# Reading an interface: a nanobody against a lysozyme inhibitor domain

The target is a C-type lysozyme inhibitor domain-containing protein from Sphingomonas piscis, and the binder is a nanobody. Every structure and every outcome here is computed, not measured at the bench, so whether any of these designs really binds is unknown.

Target: MKSSPWAIGLVALTMCLAGCDLYFSNLQIVNKADSRVVGLTISDGRKTWKLRDLDRGERVTFSGHLSGEGGPNISWTWRGRRFSEDGCYYTSGSPAKGTITIAGEKLRYRCQ

Starting binder: QVQLVESGGGLVQVGGSLRLSCVVSGSISDLGYIGWYRQAPGKRREMVADIDDDDDTEYAGSVKGRFTISRDNAKKTSYLQMNNVKPEDTGVYYCRLARNRSYWGQGTQVTVSS

Predicted structure:
């Protein structure tokens, strides 16, 4: 008898859930621009997270699993214009950690 | 729960000096971003000075060179040193702590008299 592909998939999913928080990325995003930032998002290319709007000086923490490898895409609107840059680098074994500062049109990074 | 209390306001003569203090209390381990704002009668609240978590400072053009913001993290206190004050500096001065949200103090009145 051949094992069902469904049974193999269920076991793999269950084992991943038991250990996935060890690979969670943790990024603090701070608005140091001169005015409110809206439409703040972070994406790994497969999933997009919406974060709260930030008045000047406010910050928000992203905690989540970023798939693949690269820098997560950070997008924001400032002074009515949309901007986008990649954040701290991550891999499947090395999650992104650090602080990302929105300085207006650009980001500044302190990655760990 | 975070609370901000301003003090040091009062009457000051044109050209004089005054030092405002903002004491932060509650379950906060660091001050992060602190800003000072003011509101004159009939006007909108405006930023005067701020200092971020890297100790970088910014000032409104109208106070640059006359006011100095500083922070003492050990005392959880921010200061606004106001020198060479002018009548247009009259208003209620508020401190603001920005973290996951903004926290505001109750304000302290500064009145500049000739």
């Amino acid at each position: 008898m051949k094992s069902s592909p469904w049974a193999i998939g269920l076991v793999a999913l269950t084992m991943c859930l038991a250990g996935c928080d060890l690979y969670f990325s943790n990024l603090q995003i701070v608005n140091k621009a001169d005015s409110r930032v809206v439409g703040l998002t972070i994406s790994d290319g497969r999933k997009t997270w919406k974060l709260r709007d930030l008045d000047r000086g406010e910050r928000v923490t992203f905690s989540g699993h970023l798939s693949g490898e690269g820098g997560p895409n950070i997008s924001w609107t400032w002074r009515g214009r949309r901007f986008s840059e990649d954040g701290c680098y991550y891999t499947s074994g090395s999650p992104a950690k650090g602080t990302i500062t929105i300085a207006g049109e650009k980001l500044r990074y302190r990655c760990q | 729960q975070v609370q901000l209390v301003e003090s040091g306001g009062g009457l000051v003569q044109v050209g004089g000096s005054l030092r405002l203090s903002c004491v932060v209390s509650g379950s906060i381990s660091d001050l992060g971003y602190i800003g000072w704002y003011r509101q004159a009668p009939g006007k909108r609240r405006e930023m005067v000075a701020d200092i971020d978590d890297d100790d970088d400072t910014e000032y409104a053009g109208s106070v640059k060179g006359r006011f100095t913001i500083s922070r003492d993290n050990a005392k959880k206190t921010s200061y606004l040193q106001m020198n060479n004050v002018k009548p247009e500096d009259t208003g209620v001065y508020y401190c603001r702590l920005a973290r996951n949200r903004s926290y505001w103090g109750q304000g302290t009145q500064v009145t500049v008299s000739s």

Binder residues are numbered sequentially along the chain shown, not by an antibody scheme.

The modelled target surface is rich in positive charge: K32, R52, R56, R59 and R110 all lie at or near the binder, with G57 and E58 among them. The binder meets it with three loops. In CDR1, Y33 packs against the target's R56 and G57 and hydrogen-bonds to R56. In CDR2, a run of aspartates forms salt bridges: D50 with R56, D52 and D53 with K32, and D54 with K32 and R110. In CDR3, R96 hydrogen-bonds to the backbone of R56, A98 packs on G57 and E58, R99 pairs backbone to backbone with R59, N100 makes a backbone hydrogen bond to R52, and S102 hydrogen-bonds to E58 through both backbone and side chain.

Each step is compared with the reference, meaning the best design so far.

## Step 1: R99L

Q: Give me a call on R99L in CDR3: keep, cut, or indifferent?

A: Keep; binding is predicted to improve, and R99L joins the reference. The binder's R99 pairs with the target's R59 through the backbone, while its positive side chain sits near the like charge of R59. L99 keeps the backbone pairing and removes that charge. Relief from repulsion is the likely reason.

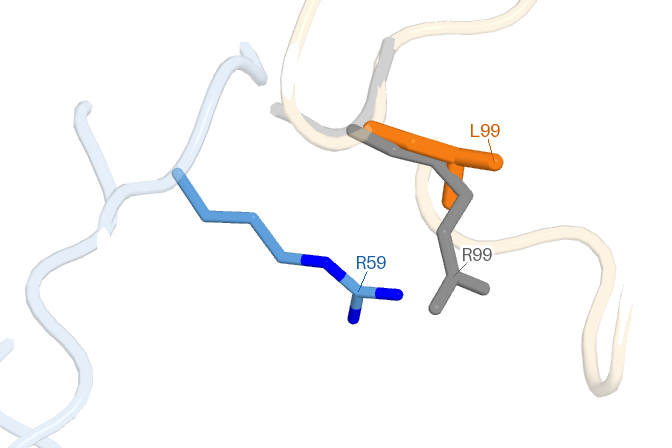
Close-up of R99L beside the target's R59, with the old side chain in gray, the new one in orange and the target in blue. Here and below, any dashes link polar atoms that lie close in one sampled model; the text counts only contacts that most of the models share.

## Step 2: L99P

Q: If we swap in the L99P variant, does the binder hold onto the target any differently?

A: Yes, it is predicted to lose some hold, so L99 stays. P99 still has a backbone hydrogen bond to the target's R59, but the original backbone-to-backbone pairing is gone. N100 picks up such a pairing with R59, and D53 gains a salt bridge to it. Elsewhere, Y33 loses its hydrogen bond to R56 and A98 no longer packs on G57. Proline's ring restricts the backbone, which probably suits this stretch poorly.

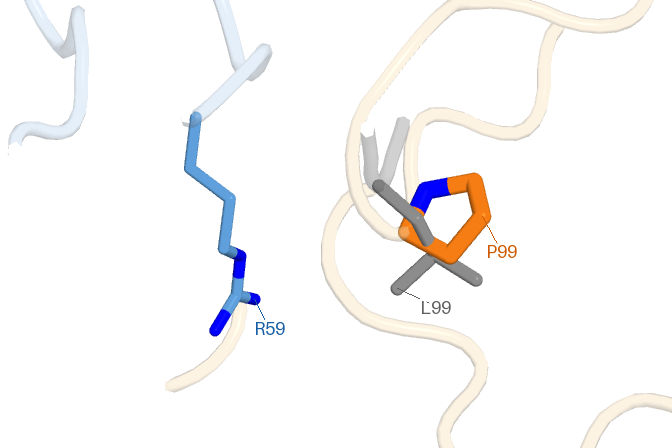
Close-up of L99P beside the target's R59.

## Step 3: D53R + N100T

Q: Is D53R + N100T expected to be affinity-enhancing or affinity-reducing?

A: Expected to be reducing, and by a large margin; the reference is unchanged. In the reference, D53 in CDR2 forms a salt bridge with the target's K32, and N100 in CDR3 makes a backbone hydrogen bond to R52. The model cannot place the variant reliably, so its new contacts are unknown. R53 would bring positive charge towards K32, a plausible source of trouble, but the pair was tried together and neither replacement can be singled out.

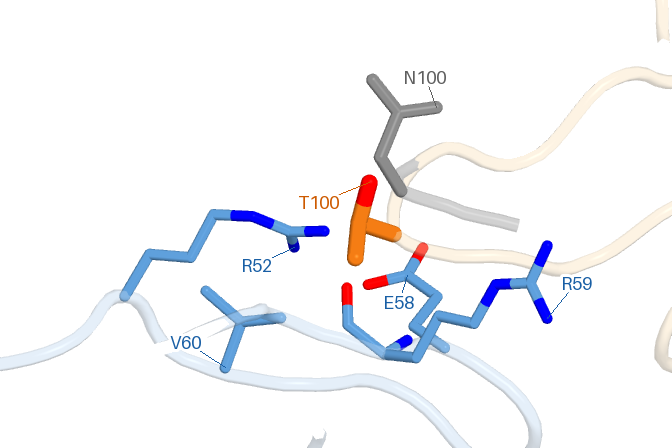
Close-up of N100T, laid onto the earlier design's pose, with the target's R52, E58, R59 and V60.

## Step 4: D50N + N100H

Q: Does D50N + N100H do anything to binding at all?

A: Yes, it is predicted to weaken it greatly, and neither replacement is carried forward. D50 in CDR2 forms a salt bridge with the target's R56; N100 again supplies the backbone hydrogen bond to R52. Asparagine is close to aspartate in size but has no charge, so N50 could not keep the salt bridge. That may contribute, though the model gives no dependable placement and the two effects cannot be separated.

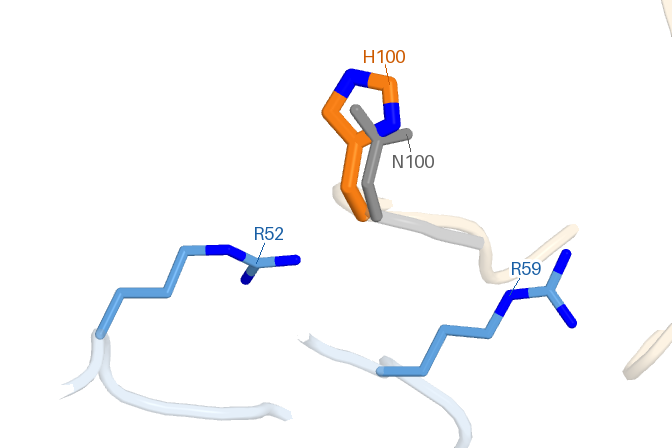
Close-up of N100H, laid onto the earlier design's pose, with the target's R52 and R59.

## Step 5: D54R

Q: Good or bad for binding: D54R, in CDR2?

A: Bad, by prediction, and D54 is retained. D54 forms salt bridges with the target's K32 and R110. R54 packs on R110, but it now sets a positive charge close to both of those positive residues. Exchanging attraction for repulsion is the likely reason, and the added packing does not appear to make up for it.

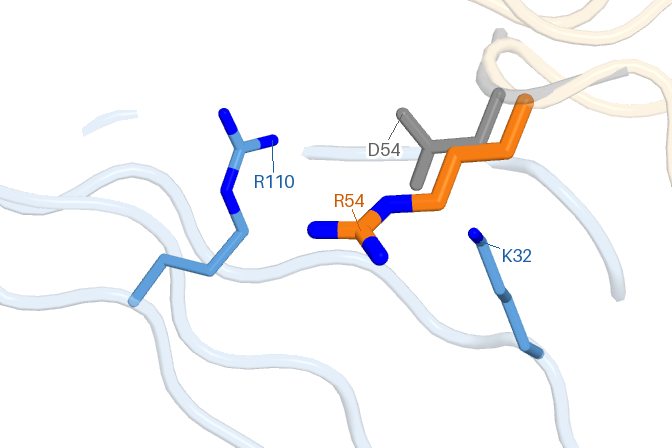
Close-up of D54R with the target's K32 and R110.

## Step 6: Y33F

Q: How is binding affected by Y33F in CDR1?

A: Positively, according to the prediction, and F33 enters the reference. Y33 packs on the target's R56 and G57 and hydrogen-bonds to R56. F33 keeps the packing and gives up the hydrogen bond. Tyrosine and phenylalanine differ only by a hydroxyl group, so the aromatic ring seems to be the useful part here; the hydroxyl may cost more to bury than its hydrogen bond returns.

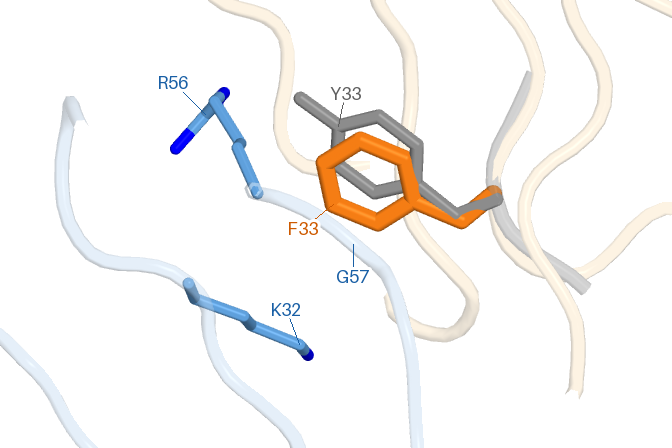
Close-up of Y33F with the target's K32, R56 and G57.

## Step 7: F33D

Q: Give me a call on F33D: keep, cut, or indifferent?

A: Cut; binding is predicted to worsen sharply, and F33 remains. The ring of F33 packs on the target's R56 and G57. D33 is small and charged, and although a negative charge might seem welcome near R56, it cannot replace an aromatic surface. Loss of that packing is the probable reason, but the variant has no trustworthy modelled position to confirm it.

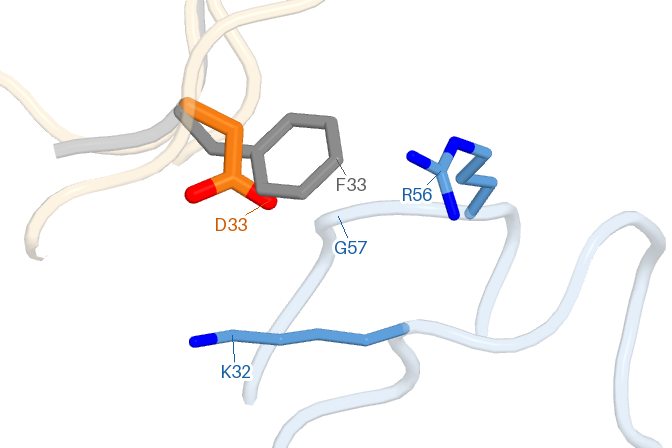
Close-up of F33D, laid onto the earlier design's pose, with the target's K32, R56 and G57.

## Step 8: F33K

Q: If we swap in the F33K variant, does the binder hold onto the target any differently?

A: Yes, it is predicted to lose much of its hold, and the reference stands. K33 removes the ring that packs on the target's R56 and G57 and puts a positive charge in a region that already holds R56 and K32. Lost aromatic packing plus like charges would account for the drop, though the variant's own contacts cannot be read with confidence.

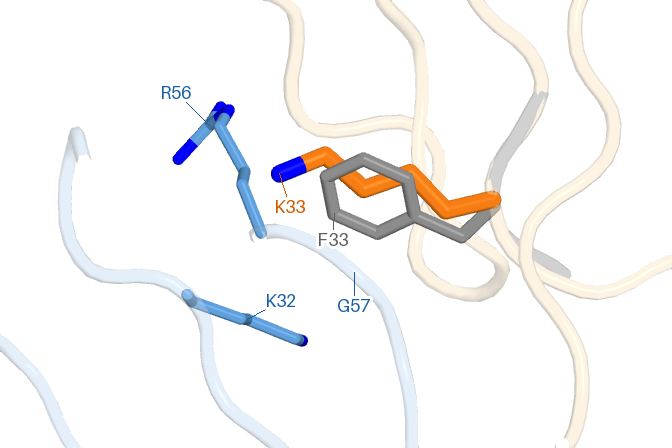
Close-up of F33K, laid onto the earlier design's pose, with the target's K32, R56 and G57.

## Step 9: A98H + R101N

Q: Is A98H + R101N, both in CDR3, expected to be affinity-enhancing or affinity-reducing?

A: Expected to be reducing, strongly so; both original residues stay. A98 packs on the target's G57 and E58, whereas R101 makes only slight contact with R52 and E58. Histidine is much bulkier than alanine and may not fit at 98, but the placement is unreliable and the pair does not show which replacement matters more.

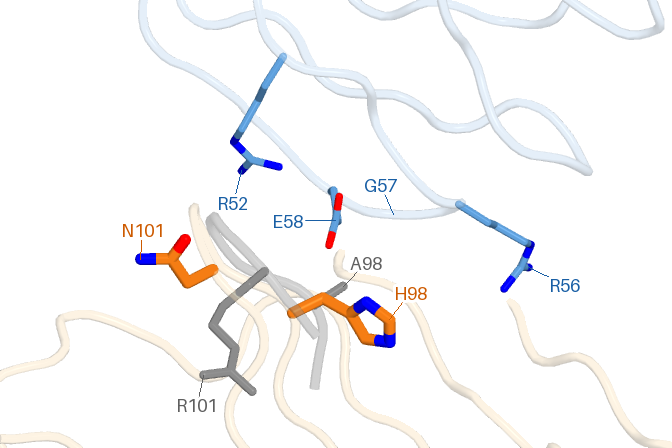
Close-up of A98H + R101N with the target's R52, R56, G57 and E58.

## Step 10: D52P + S102L

Q: Does D52P + S102L do anything to binding at all?

A: Yes, it is predicted to weaken it severely, and the reference does not move. D52 in CDR2 packs on the target's K32 and forms a salt bridge with it. S102 in CDR3 hydrogen-bonds to E58 through backbone and side chain. Proline has no charge for K32, and leucine has no polar side-chain group for E58. Either loss could hurt; the shares cannot be divided, and the modelled pose is not dependable.

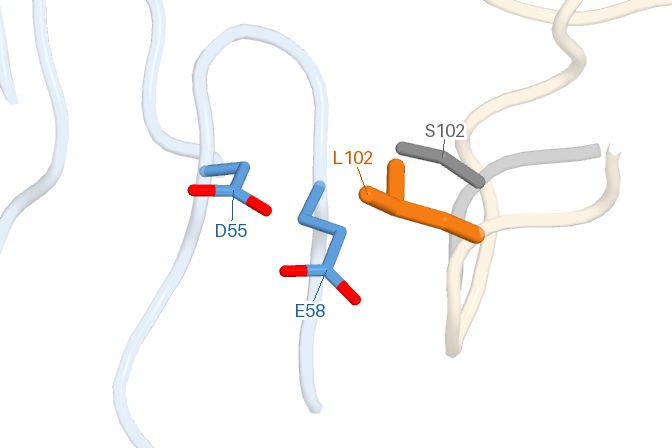
Close-up of S102L with the target's D55 and E58.

## Step 11: R96Y

Q: Good or bad for binding: R96Y, in CDR3?

A: Bad, and the predicted loss is large, so R96 stays. Y96 keeps a side-chain hydrogen bond to the backbone of the target's R56. The changes appear in CDR2: D53 and D54 both lose their salt bridges with K32, while D53 gains one with R59. The weaker hold on K32 may contribute, but these contacts do not fully explain so large a drop.

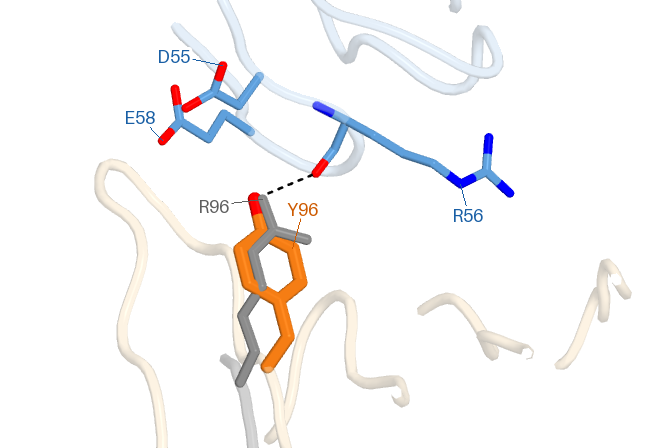
Close-up of R96Y with the target's D55, R56 and E58.

## Step 12: A98S + L99Q

Q: How is binding affected by A98S + L99Q?

A: Negatively, with a large predicted loss; neither replacement is kept. A98 packs on the target's G57 and E58, and L99 pairs backbone to backbone with R59. Both replacements add polarity to nonpolar positions, which may be unfavorable here. The new pose is too uncertain to show what is lost, and the two changes cannot be judged apart.

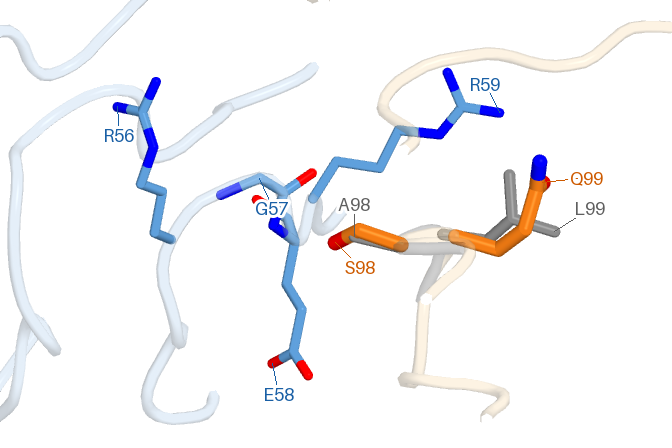
Close-up of A98S + L99Q, laid onto the earlier design's pose, with the target's R56, G57, E58 and R59.

## Step 13: A98N

Q: Give me a call on A98N: keep, cut, or indifferent?

A: Cut; binding is predicted to worsen greatly, and A98 is retained. This replacement stands alone, so the loss belongs to position 98. Asparagine is larger and more polar than the alanine that packs on the target's G57 and E58, and either property could disturb a close fit. No reliable placement is available to say which.

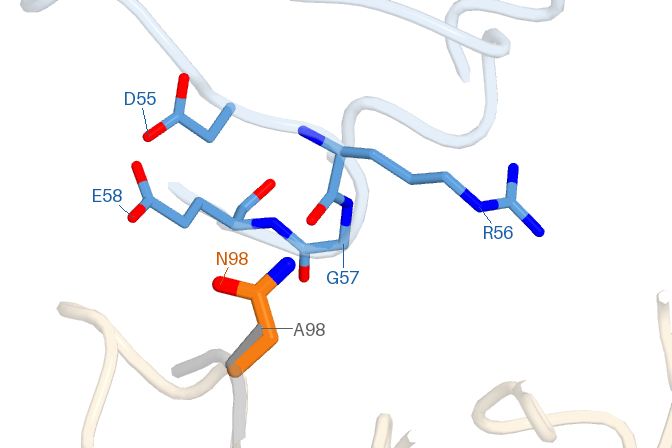
Close-up of A98N, laid onto the earlier design's pose, with the target's D55, R56, G57 and E58.

## Step 14: D52E

Q: If we swap in the D52E variant, does the binder hold onto the target any differently?

A: Yes, it is predicted to hold on far less well, and D52 remains. Glutamate has the same charge but a longer side chain. E52 forms a salt bridge with the target's R56 instead of K32 and loses the packing on K32. Nearby, D54 loses its salt bridges with both K32 and R110. The extra length probably upsets how the acidic loop shares out its partners.

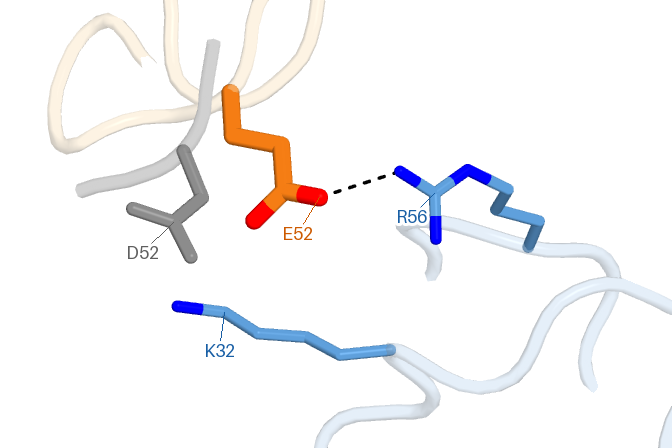
Close-up of D52E with the target's K32 and R56.

## Step 15: S102K

Q: Is S102K expected to be affinity-enhancing or affinity-reducing?

A: Expected to be reducing, by a wide margin; S102 stays. K102 keeps the backbone hydrogen bond to the target's E58, packs on D55 and E58, and adds a salt bridge with D55. It loses the serine side chain's hydrogen bond to E58 and brings a positive charge near R36. That like charge may hurt, but the listed contacts alone do not account for the size of the loss.

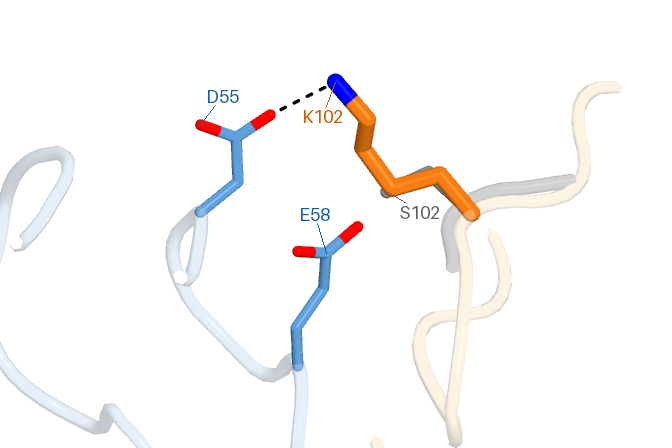
Close-up of S102K with the target's D55 and E58.

## Step 16: D30E + N100W

Q: Does D30E + N100W, in CDR1 and CDR3, do anything to binding at all?

A: Yes, it is predicted to strengthen it, and both replacements join the reference. D30 forms a salt bridge with the target's R59; E30 has no steady contact with the target. W100 keeps the backbone hydrogen bond to R52. Around them, F33 now also packs on K32, while D53 moves its salt bridge from K32 to R59, and D52 keeps its salt bridge with K32 but not its packing. The wider aromatic packing may help, though the credit cannot be split between the two replacements.

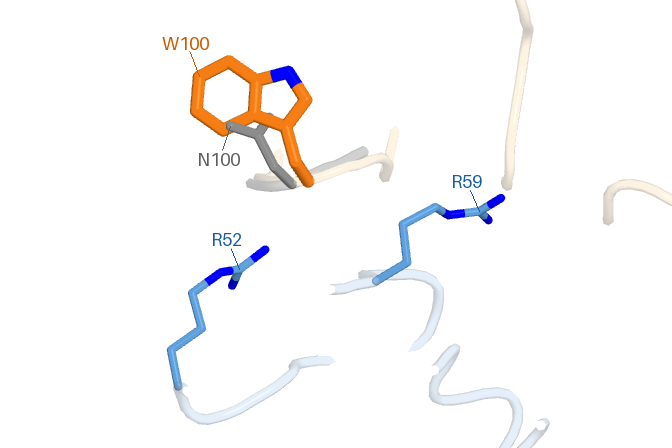
Close-up of N100W with the target's R52 and R59.

## The best design

The best design is the reference after D30E + N100W. It differs from the start by D30E, Y33F, R99L and N100W, and is predicted to bind far better than the start, with moderate confidence in its modelled interface.

Final binder: QVQLVESGGGLVQVGGSLRLSCVVSGSISELGFIGWYRQAPGKRREMVADIDDDDDTEYAGSVKGRFTISRDNAKKTSYLQMNNVKPEDTGVYYCRLALWRSYWGQGTQVTVSS

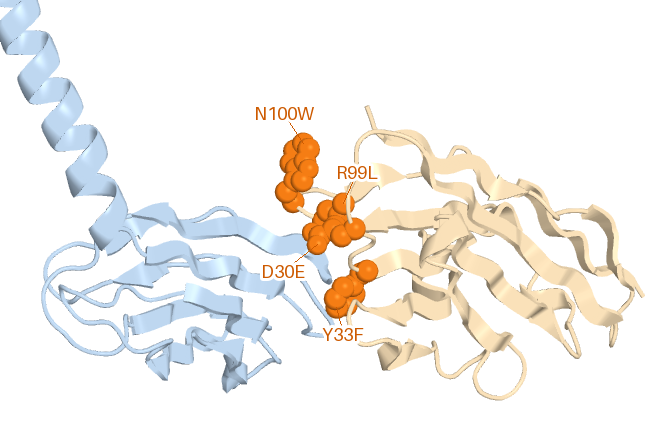
The whole final complex, with the target in pale blue, the binder in pale orange and the side chains that differ from the start as orange spheres.

## What this target wants from a binder

The predictions favor an acidic CDR2 facing the target's positive patch. In the final model, D50 pairs with R56, D52 with K32, D53 with R59 and D54 with R110. Reversing the charge at 54 is unfavorable, and even the longer acid at 52 costs a great deal. The cases for D50 and D53 are less certain, since each was replaced only alongside another residue.

Position 33 favors an aromatic ring without a hydroxyl, packed on K32, R56 and G57; a charged side chain there is strongly disfavored. Position 98 favors small, nonpolar alanine against G57 and E58, with asparagine clearly unfavorable on its own.

At 99, leucine is preferred to arginine beside R59, and proline is best avoided. R96 and S102 are worth keeping: tyrosine at 96 and lysine at 102 are each predicted to be very costly, for reasons the contacts only partly show. Tryptophan at 100 is promising but was tested only together with D30E, so its own contribution remains open.

Overall, the predictions favor matching the target's positive charges with short acids, keeping added positive charge away from them, and preserving the close CDR3 fit along R56 to R59.